# Reading a nanobody interface with thioredoxin

The starting design is a nanobody set against a helix and adjoining loop of thioredoxin from an Ignavibacteria bacterium. All structures and binding outcomes here come from computation, with no measurement behind them.

Target: MNRLLIYFSLMMALVFSSCQNKAQNMDGQAQVSEFKLKPNLEIIQFHSEHRCQTCMDIEAMTKEAILPYRGIPFRLINVDDSNNKTISYEFRTAGTSLFIYDPVQGKKLDLTDFAFMNASDKEKFIKGLQKEIDNF

Starting design: QVQLQESGGGLVQAGGSLRLSCAASGSSISDYEMGWYRQAPGKQRELVAVIGGSVTVYADSVKGRFTISRDNAKNTVYLQMDSLRPEDTAVYYCNAFDRDGNGKEYWGQGTQVTVSS

Folding the sequences together gives this model.
């Protein structure tokens, strides 16, 4: 009875260790090399006719954050331009806002609060936006 | 629409240097994010370096060894490659990406870089 329990514990420990090691090694390397291939996404920033410094800082940091990503256009949309009434209404926005958008599926992620909370911390803004793009 | 022509590839010994050039025509490179990508045999094309405005991004494998730059007056993008290694052997492609427009990208034909040990 004691020898059988020892064998069972050793077998379970070996199996557990193998699974952990493989999962850790595969996830850490593959994700970094792949996230720049997002051809169905757009990044959209809305703004009002009058732009504050925070609005311009969000634009600059967003463009820097997405630079390594391919196939992701950046759209800057003035909500006070009559030509933009339809898209501004679709996104329910009347001022500075930031979105990740899939135009094929119609999926929107509103990042406006994230953008304002991190507007003064460039490193945090860039890393956070890249994380949201990767997970979208 | 922009057309891209790479030059400056060739055979070089490990530890050596090469400078790649990408001459653009049809449009100003100032309207695009410009980049260099590479593809080794049997591998997927990978980012090497990109430049947009005054910001540059490099692959970790080339940081400190490669430098992307552009000369808007000559409508040309460069890749200075120093301390070359055999693993840098690839076809190098110039790329222009219209981030603020229609999201279209344009590619050159590629230039071969071969680094011998």
């Amino acid at each position: 009875m004691n020898r059988l329990l020892i064998y069972f514990s050793l077998m379970m420990a070996l199996v557990f260790s193998s699974c952990q090691n493989k999962a850790q090694n595969m996830d850490g390397q593959a994700q970094v090399s792949e996230f720049k291939l997002k051809p169905n996404l757009e990044i959209i920033q809305f703004h009002s006719e009058h732009r504050c410094q925070t609005c311009m800082d969000i634009e600059a940091m967003t463009k820097e954050a997405i630079l390594p990503y391919r196939g992701i256009p950046f759209r800057l949309i003035n909500v006070d331009d009559s030509n933009n009434k339809t898209i501004s209404y679709e996104f329910r926005t009347a001022g500075t806002s930031l979105f990740i958008y899939d135009p094929v599926q119609g999926k929107k992620l509103d990042l406006t609060d994230f953008a304002f909370m991190n507007a003064s911390d460039k490193e945090k803004f860039i890393k956070g936006l890249q994380k949201e793009i990767d997970n979208f | 629409q922009v057309q891209l022509q790479e030059s400056g590839g060739g055979l070089v010994q490990a530890g050596g240097s090469l400078r790649l050039s990408c001459a653009a025509s049809g449009s100003s490179i100032s309207d695009y994010e410009m980049g260099w990508y590479r593809q080794a045999p049997g591998k997927q094309r990978e980012l090497v370096a990109v430049i947009g405005g005054s910001v540059t991004v490099y692959a970790d494998s080339v940081k400190g060894r490669f430098t992307i730059s552009r000369d808007n007056a000559k409508n040309t993008v460069y890749l200075q490659m120093d301390s070359l290694r055999p693993e840098d052997t690839a076809v190098y492609y110039c790329n222009a990406f219209d981030r603020d427009g229609n999201g279209k990208e344009y590619w050159g034909q590629g230039t071969q870089v071969t680094v011998s040990s």

Numbering runs sequentially along each chain, without an antibody scheme. The binder's Glu33 (CDR1) and Val50, Val55 and Val57 (CDR2) surround target Leu67, while framework Leu47 rests on target Pro68. Binder Tyr37, Asn95 and Trp107 meet target Arg70. In CDR3, Phe97 lies against the target loop, Arg99 hydrogen-bonds to its backbone, and Asp100 pairs with target Lys63.

Replacements are always in the binder. Each variant is compared with the working design, the best so far, which is at first the starting design.

## 1. Positions 100 and 104

Problem: What follows from changing aspartate 100 to glutamate and lysine 104 to proline?

Solution: Predicted binding is reduced. Either acid forms a salt bridge with target Lys63, and position 104 has no lasting contact before or after. The binder shifts, but these contacts do not explain the loss.

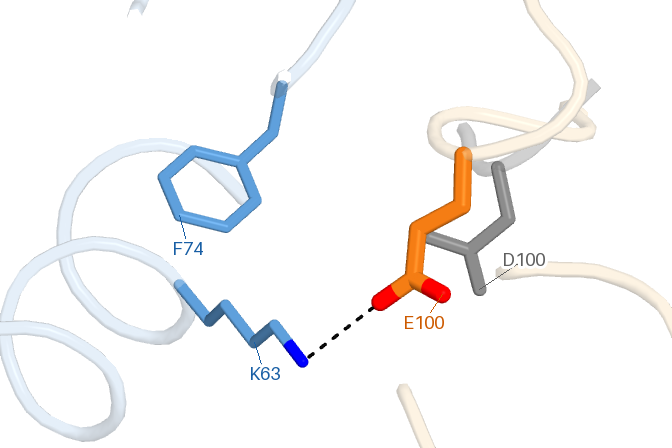
Aspartate 100 to glutamate near target Lys63 and Phe74, with old side chains gray, new ones orange and target residues blue. Throughout, dashed lines are the polar contacts of just the one model drawn; the text counts only contacts that most of the models share.

## 2. Positions 33 and 99

Problem: How does the binder fare with glutamate 33 to isoleucine and arginine 99 to valine?

Solution: Predicted affinity decreases sharply, and no reliable pose emerges. Glu33 formerly lay against target Leu67, while Arg99 hydrogen-bonded to the backbone of target Ile66, Leu67, Tyr69 and Ile72. Valine's side chain cannot donate such bonds, a plausible cause, though either replacement could contribute.

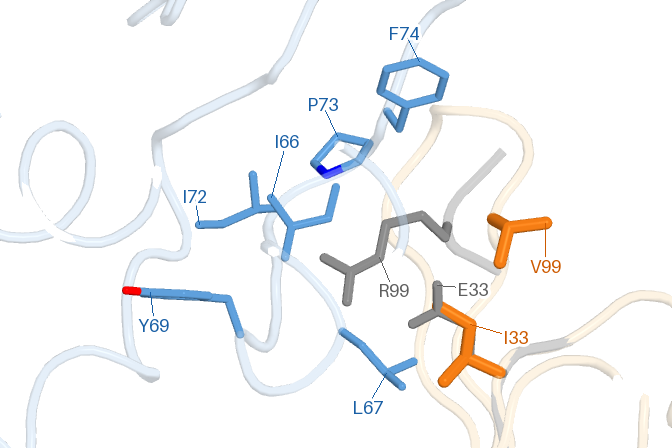
Arginine 99 to valine and glutamate 33 to isoleucine, overlaid near target Ile66, Leu67 and Ile72.

## 3. Positions 50 and 95

Problem: What about valine 50 to proline and asparagine 95 to glutamate?

Solution: Predicted binding is greatly improved. Pro50 keeps valine's contact with target Leu67, and Glu95 turns a hydrogen bond with target Arg70 into a salt bridge. The binder repositions, with Leu47 now touching Arg70 and Glu33 also pairing with it. Charge matching probably helps, although proline's share is unknown. This variant becomes the working design.

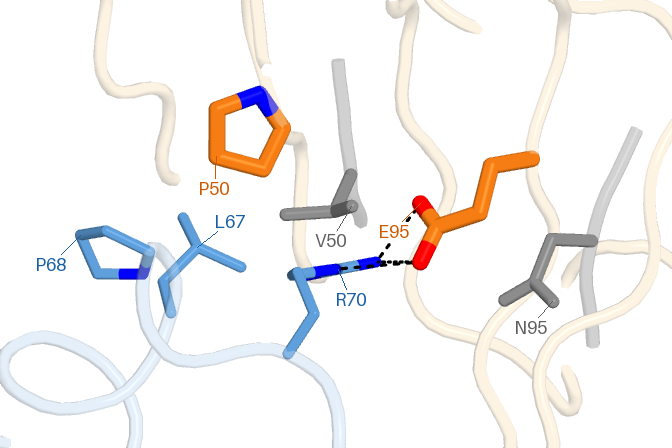
Valine 50 to proline and asparagine 95 to glutamate beside target Leu67, Pro68 and Arg70.

## 4. Positions 33 and 51

Problem: Where do glutamate 33 to serine and isoleucine 51 to valine lead?

Solution: Predicted affinity decreases steeply, leaving the binder's placement uncertain. Ile51 only grazed target Leu67, whereas Glu33 packed against it and bridged to target Arg70. Short, neutral serine cannot supply that bridge, making it the likelier cause.

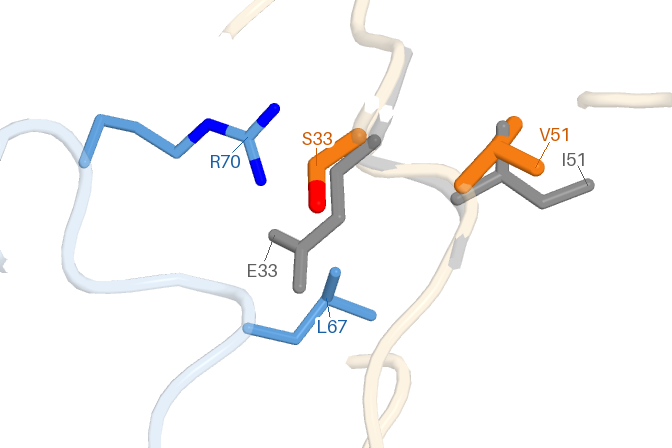
Glutamate 33 to serine and isoleucine 51 to valine, overlaid near target Leu67 and Arg70.

## 5. Positions 35 and 99

Problem: What is the effect of glycine 35 to glutamine with arginine 99 to tryptophan?

Solution: Predicted binding is strongly reduced, with no dependable pose. Gly35 in CDR1 just brushed target Arg70, so glutamine may crowd the spot. Tryptophan removes a positive charge near Arg70, but cannot reproduce Arg99's spread of hydrogen bonds.

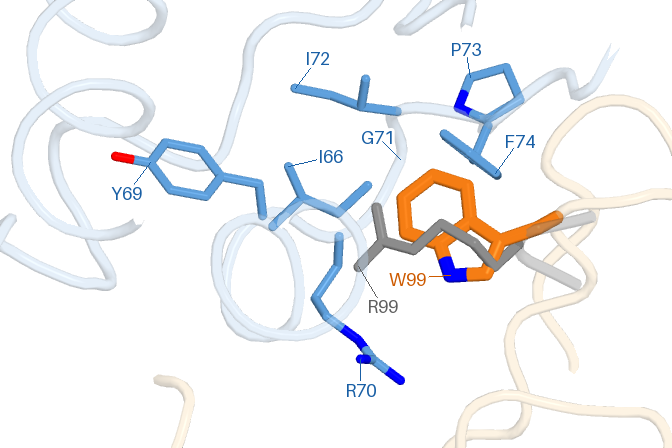
Arginine 99 to tryptophan, overlaid near target Ile66, Arg70 and Phe74.

## 6. Positions 57 and 100

Problem: How do valine 57 to leucine and aspartate 100 to glutamate play out?

Solution: Predicted affinity increases. Val57 reached only target Pro68 in the working design; the longer leucine also reaches target Leu67. Glu100 keeps the bridge to target Lys63 and adds packing on target Phe74, despite nearing the target's acidic Glu59. Extra reach may explain the gain, but Glu100 also appeared in variant 1, so its effect may depend on its surroundings. Both replacements join the working design.

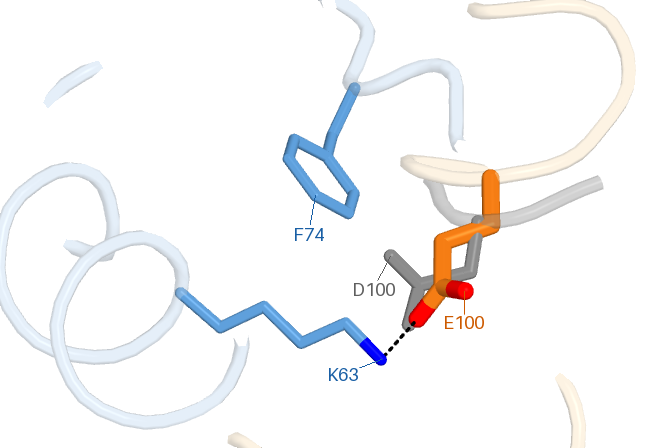
Aspartate 100 to glutamate beside target Lys63 and Phe74.

## 7. Positions 95 and 99

Problem: What happens with glutamate 95 to asparagine and arginine 99 to tryptophan?

Solution: Predicted affinity decreases markedly, and the complex has no trustworthy arrangement. The pair removes both Glu95's charge beside target Arg70 and the arginine that gripped the target backbone. Either loss could matter.

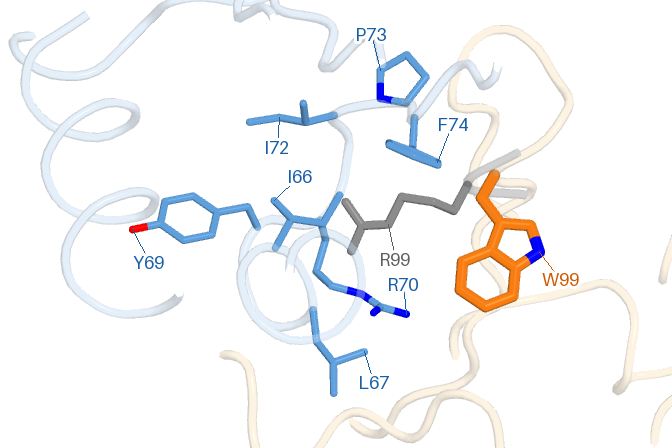
Arginine 99 to tryptophan, overlaid near target Leu67, Arg70 and Ile72.

## 8. Positions 50 and 57

Problem: What comes of proline 50 to isoleucine and leucine 57 to isoleucine?

Solution: Predicted binding is reduced. Ile50 still touches target Leu67 and adds target Arg70, while Ile57 retains target Leu67 and Pro68. The pose moves, perhaps to accommodate the branched side chains; the contacts alone do not account for the decline.

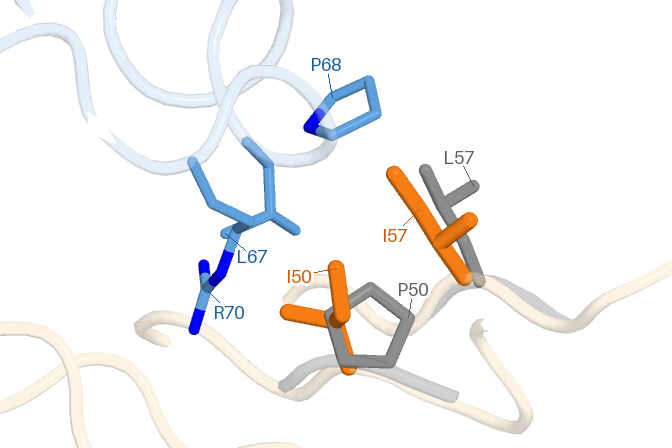
Leucine 57 and proline 50 each changed to isoleucine, near target Leu67, Pro68 and Arg70.

## 9. Positions 97 and 99

Problem: How does the interface respond to phenylalanine 97 to tyrosine and arginine 99 to lysine?

Solution: Predicted binding is heavily reduced, and the pose is unresolved. Phe97 lay on target Arg70, Gly71 and Ile72, where an added hydroxyl may fit poorly. Lysine preserves the charge at 99 but lacks arginine's broad guanidinium group, suggesting that hydrogen-bond geometry matters.

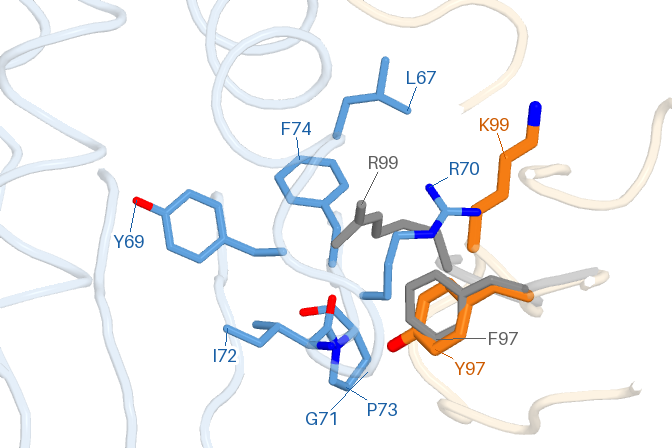
Arginine 99 to lysine and phenylalanine 97 to tyrosine, overlaid near target Arg70, Gly71 and Ile72.

## 10. Positions 51 and 52

Problem: What do isoleucine 51 to arginine and glycine 52 to alanine bring?

Solution: Predicted affinity decreases substantially. Both CDR2 positions merely skim target Leu67, before and after. Yet the binder moves: Glu33 loses its packing on Leu67 and its backbone hydrogen bond with target Arg70, and Arg99 loses its bond to Leu67's backbone. The damage therefore seems indirect.

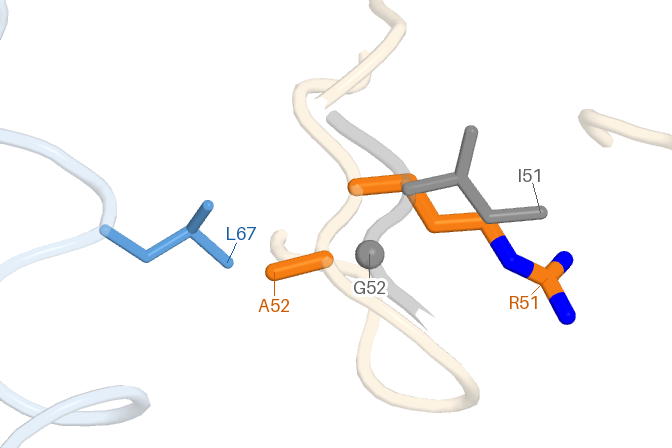
Glycine 52 to alanine and isoleucine 51 to arginine near target Leu67.

## 11. Positions 33 and 50

Problem: What results from glutamate 33 to aspartate and proline 50 to valine?

Solution: Predicted binding is greatly reduced. Both positions still contact target Leu67, but Asp33 lacks glutamate's salt bridge and backbone hydrogen bond to target Arg70, possibly through shorter reach or the altered pose. Binder Phe97 also leaves Arg70. Binder Tyr37 and Glu105 engage it instead, apparently without compensating.

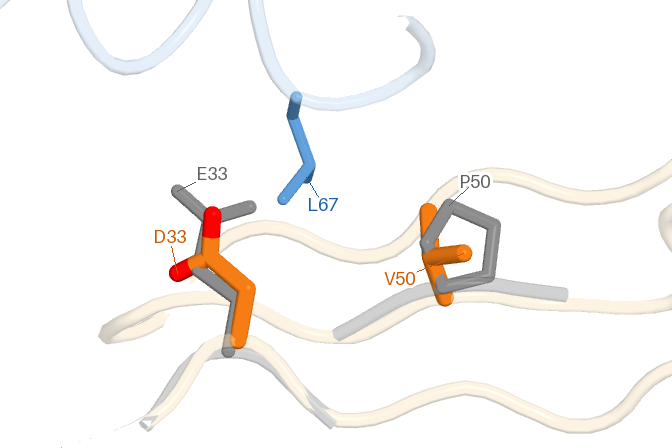
Glutamate 33 to aspartate and proline 50 to valine near target Leu67.

## 12. Positions 57 and 99

Problem: How do leucine 57 to phenylalanine and arginine 99 to tyrosine compare?

Solution: Predicted affinity decreases sharply, without a credible pose. Phenylalanine may be bulky for leucine's place on target Leu67 and Pro68, and tyrosine's lone hydroxyl is unlikely to replace Arg99's bonds to the target backbone.

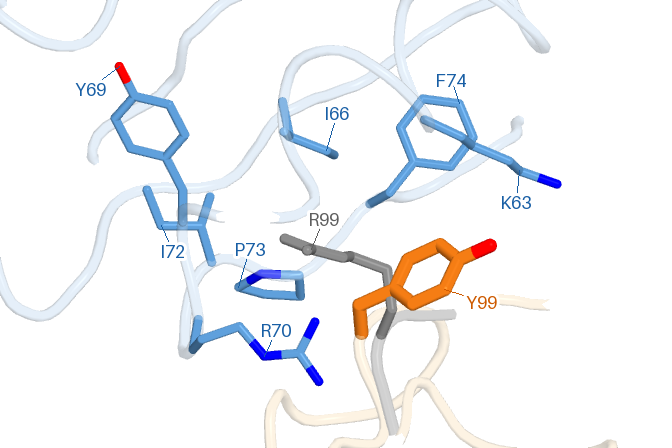
Arginine 99 to tyrosine, overlaid near target Ile66, Ile72 and Phe74.

## 13. Positions 33 and 99

Problem: And glutamate 33 to aspartate together with arginine 99 to tyrosine?

Solution: Predicted binding is severely reduced, and no placement is convincing. The pair shortens an acid that reached target Arg70 and removes the arginine bonded to the target loop. Both replacements have accompanied large losses before, so neither can be singled out.

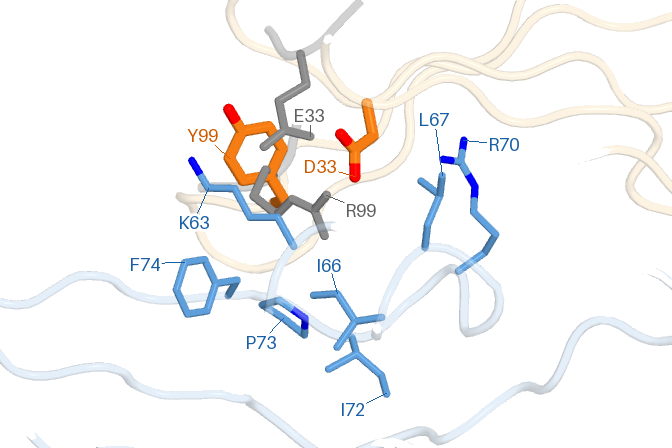
Arginine 99 to tyrosine and glutamate 33 to aspartate near target Leu67, Arg70 and Phe74.

## 14. Positions 95 and 100

Problem: What follows from glutamate 95 to asparagine and glutamate 100 to aspartate?

Solution: Predicted affinity decreases considerably. Asn95 makes no stable contact where glutamate bridged to target Arg70. Asp100 keeps target Lys63 but gives up target Phe74. As the binder shifts, Glu33 loses its backbone hydrogen bond to Arg70. A weaker hold on that arginine probably contributes.

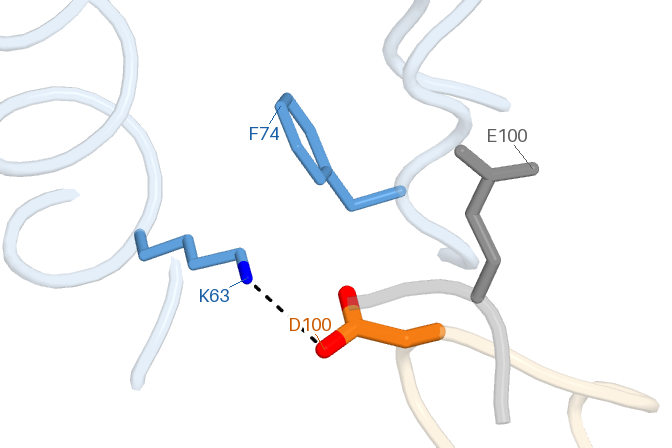
Glutamate 100 to aspartate beside target Lys63 and Phe74.

## 15. Positions 51 and 56

Problem: Where do isoleucine 51 to lysine and threonine 56 to asparagine leave the design?

Solution: Predicted binding is reduced. Lys51 grazes target Leu67 as isoleucine did, while Asn56 loses threonine's faint contact there. The pose changes, and binder Met34 gains a backbone hydrogen bond with target Arg70. These small differences offer no clear explanation.

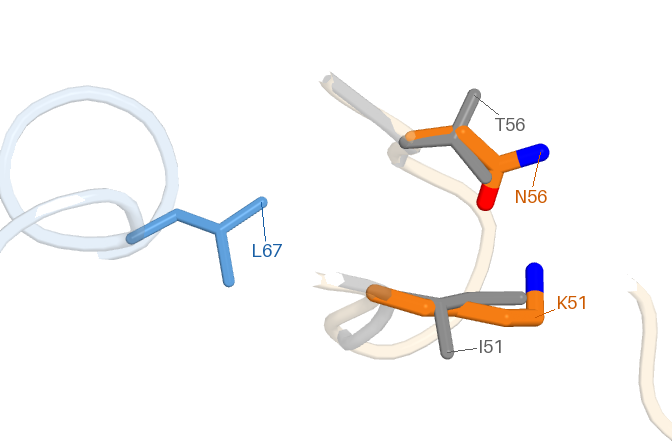
Isoleucine 51 to lysine and threonine 56 to asparagine near target Leu67.

## What this target wants

Variant 6 is the best overall, carrying Pro50, Leu57, Glu95 and Glu100. Its interface is confidently modelled, and its predicted binding is greatly improved over the start.

Final design: QVQLQESGGGLVQAGGSLRLSCAASGSSISDYEMGWYRQAPGKQRELVAPIGGSVTLYADSVKGRFTISRDNAKNTVYLQMDSLRPEDTAVYYCEAFDREGNGKEYWGQGTQVTVSS

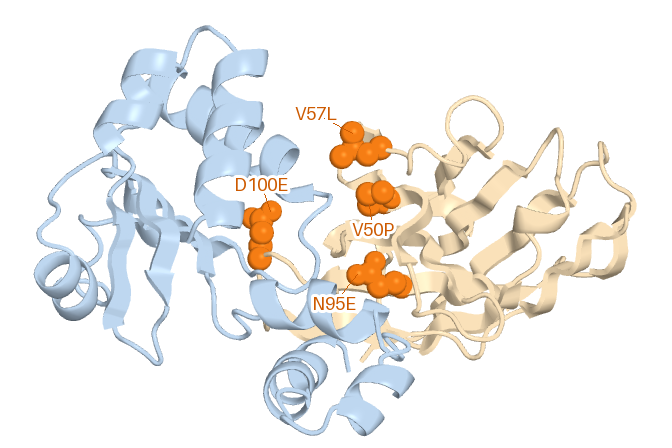
The final complex, with the target pale blue, the binder pale orange and side chains that differ from the start as orange spheres.

The predictions favor glutamates at binder positions 33 and 95 around target Arg70, with Phe97 packed alongside. They favor arginine at 99 for bonding to the target loop's backbone, and glutamate at 100 for reaching target Lys63 and Phe74. Over target Leu67 and Pro68, they favor the nonpolar binder surface of Leu47, Pro50, Val55 and Leu57.

Since replacements come in pairs, individual preferences remain inferences. The patterns to avoid are replacing Arg99, even with lysine, shortening or neutralizing the acids facing target Arg70, and putting a positive charge at binder position 51.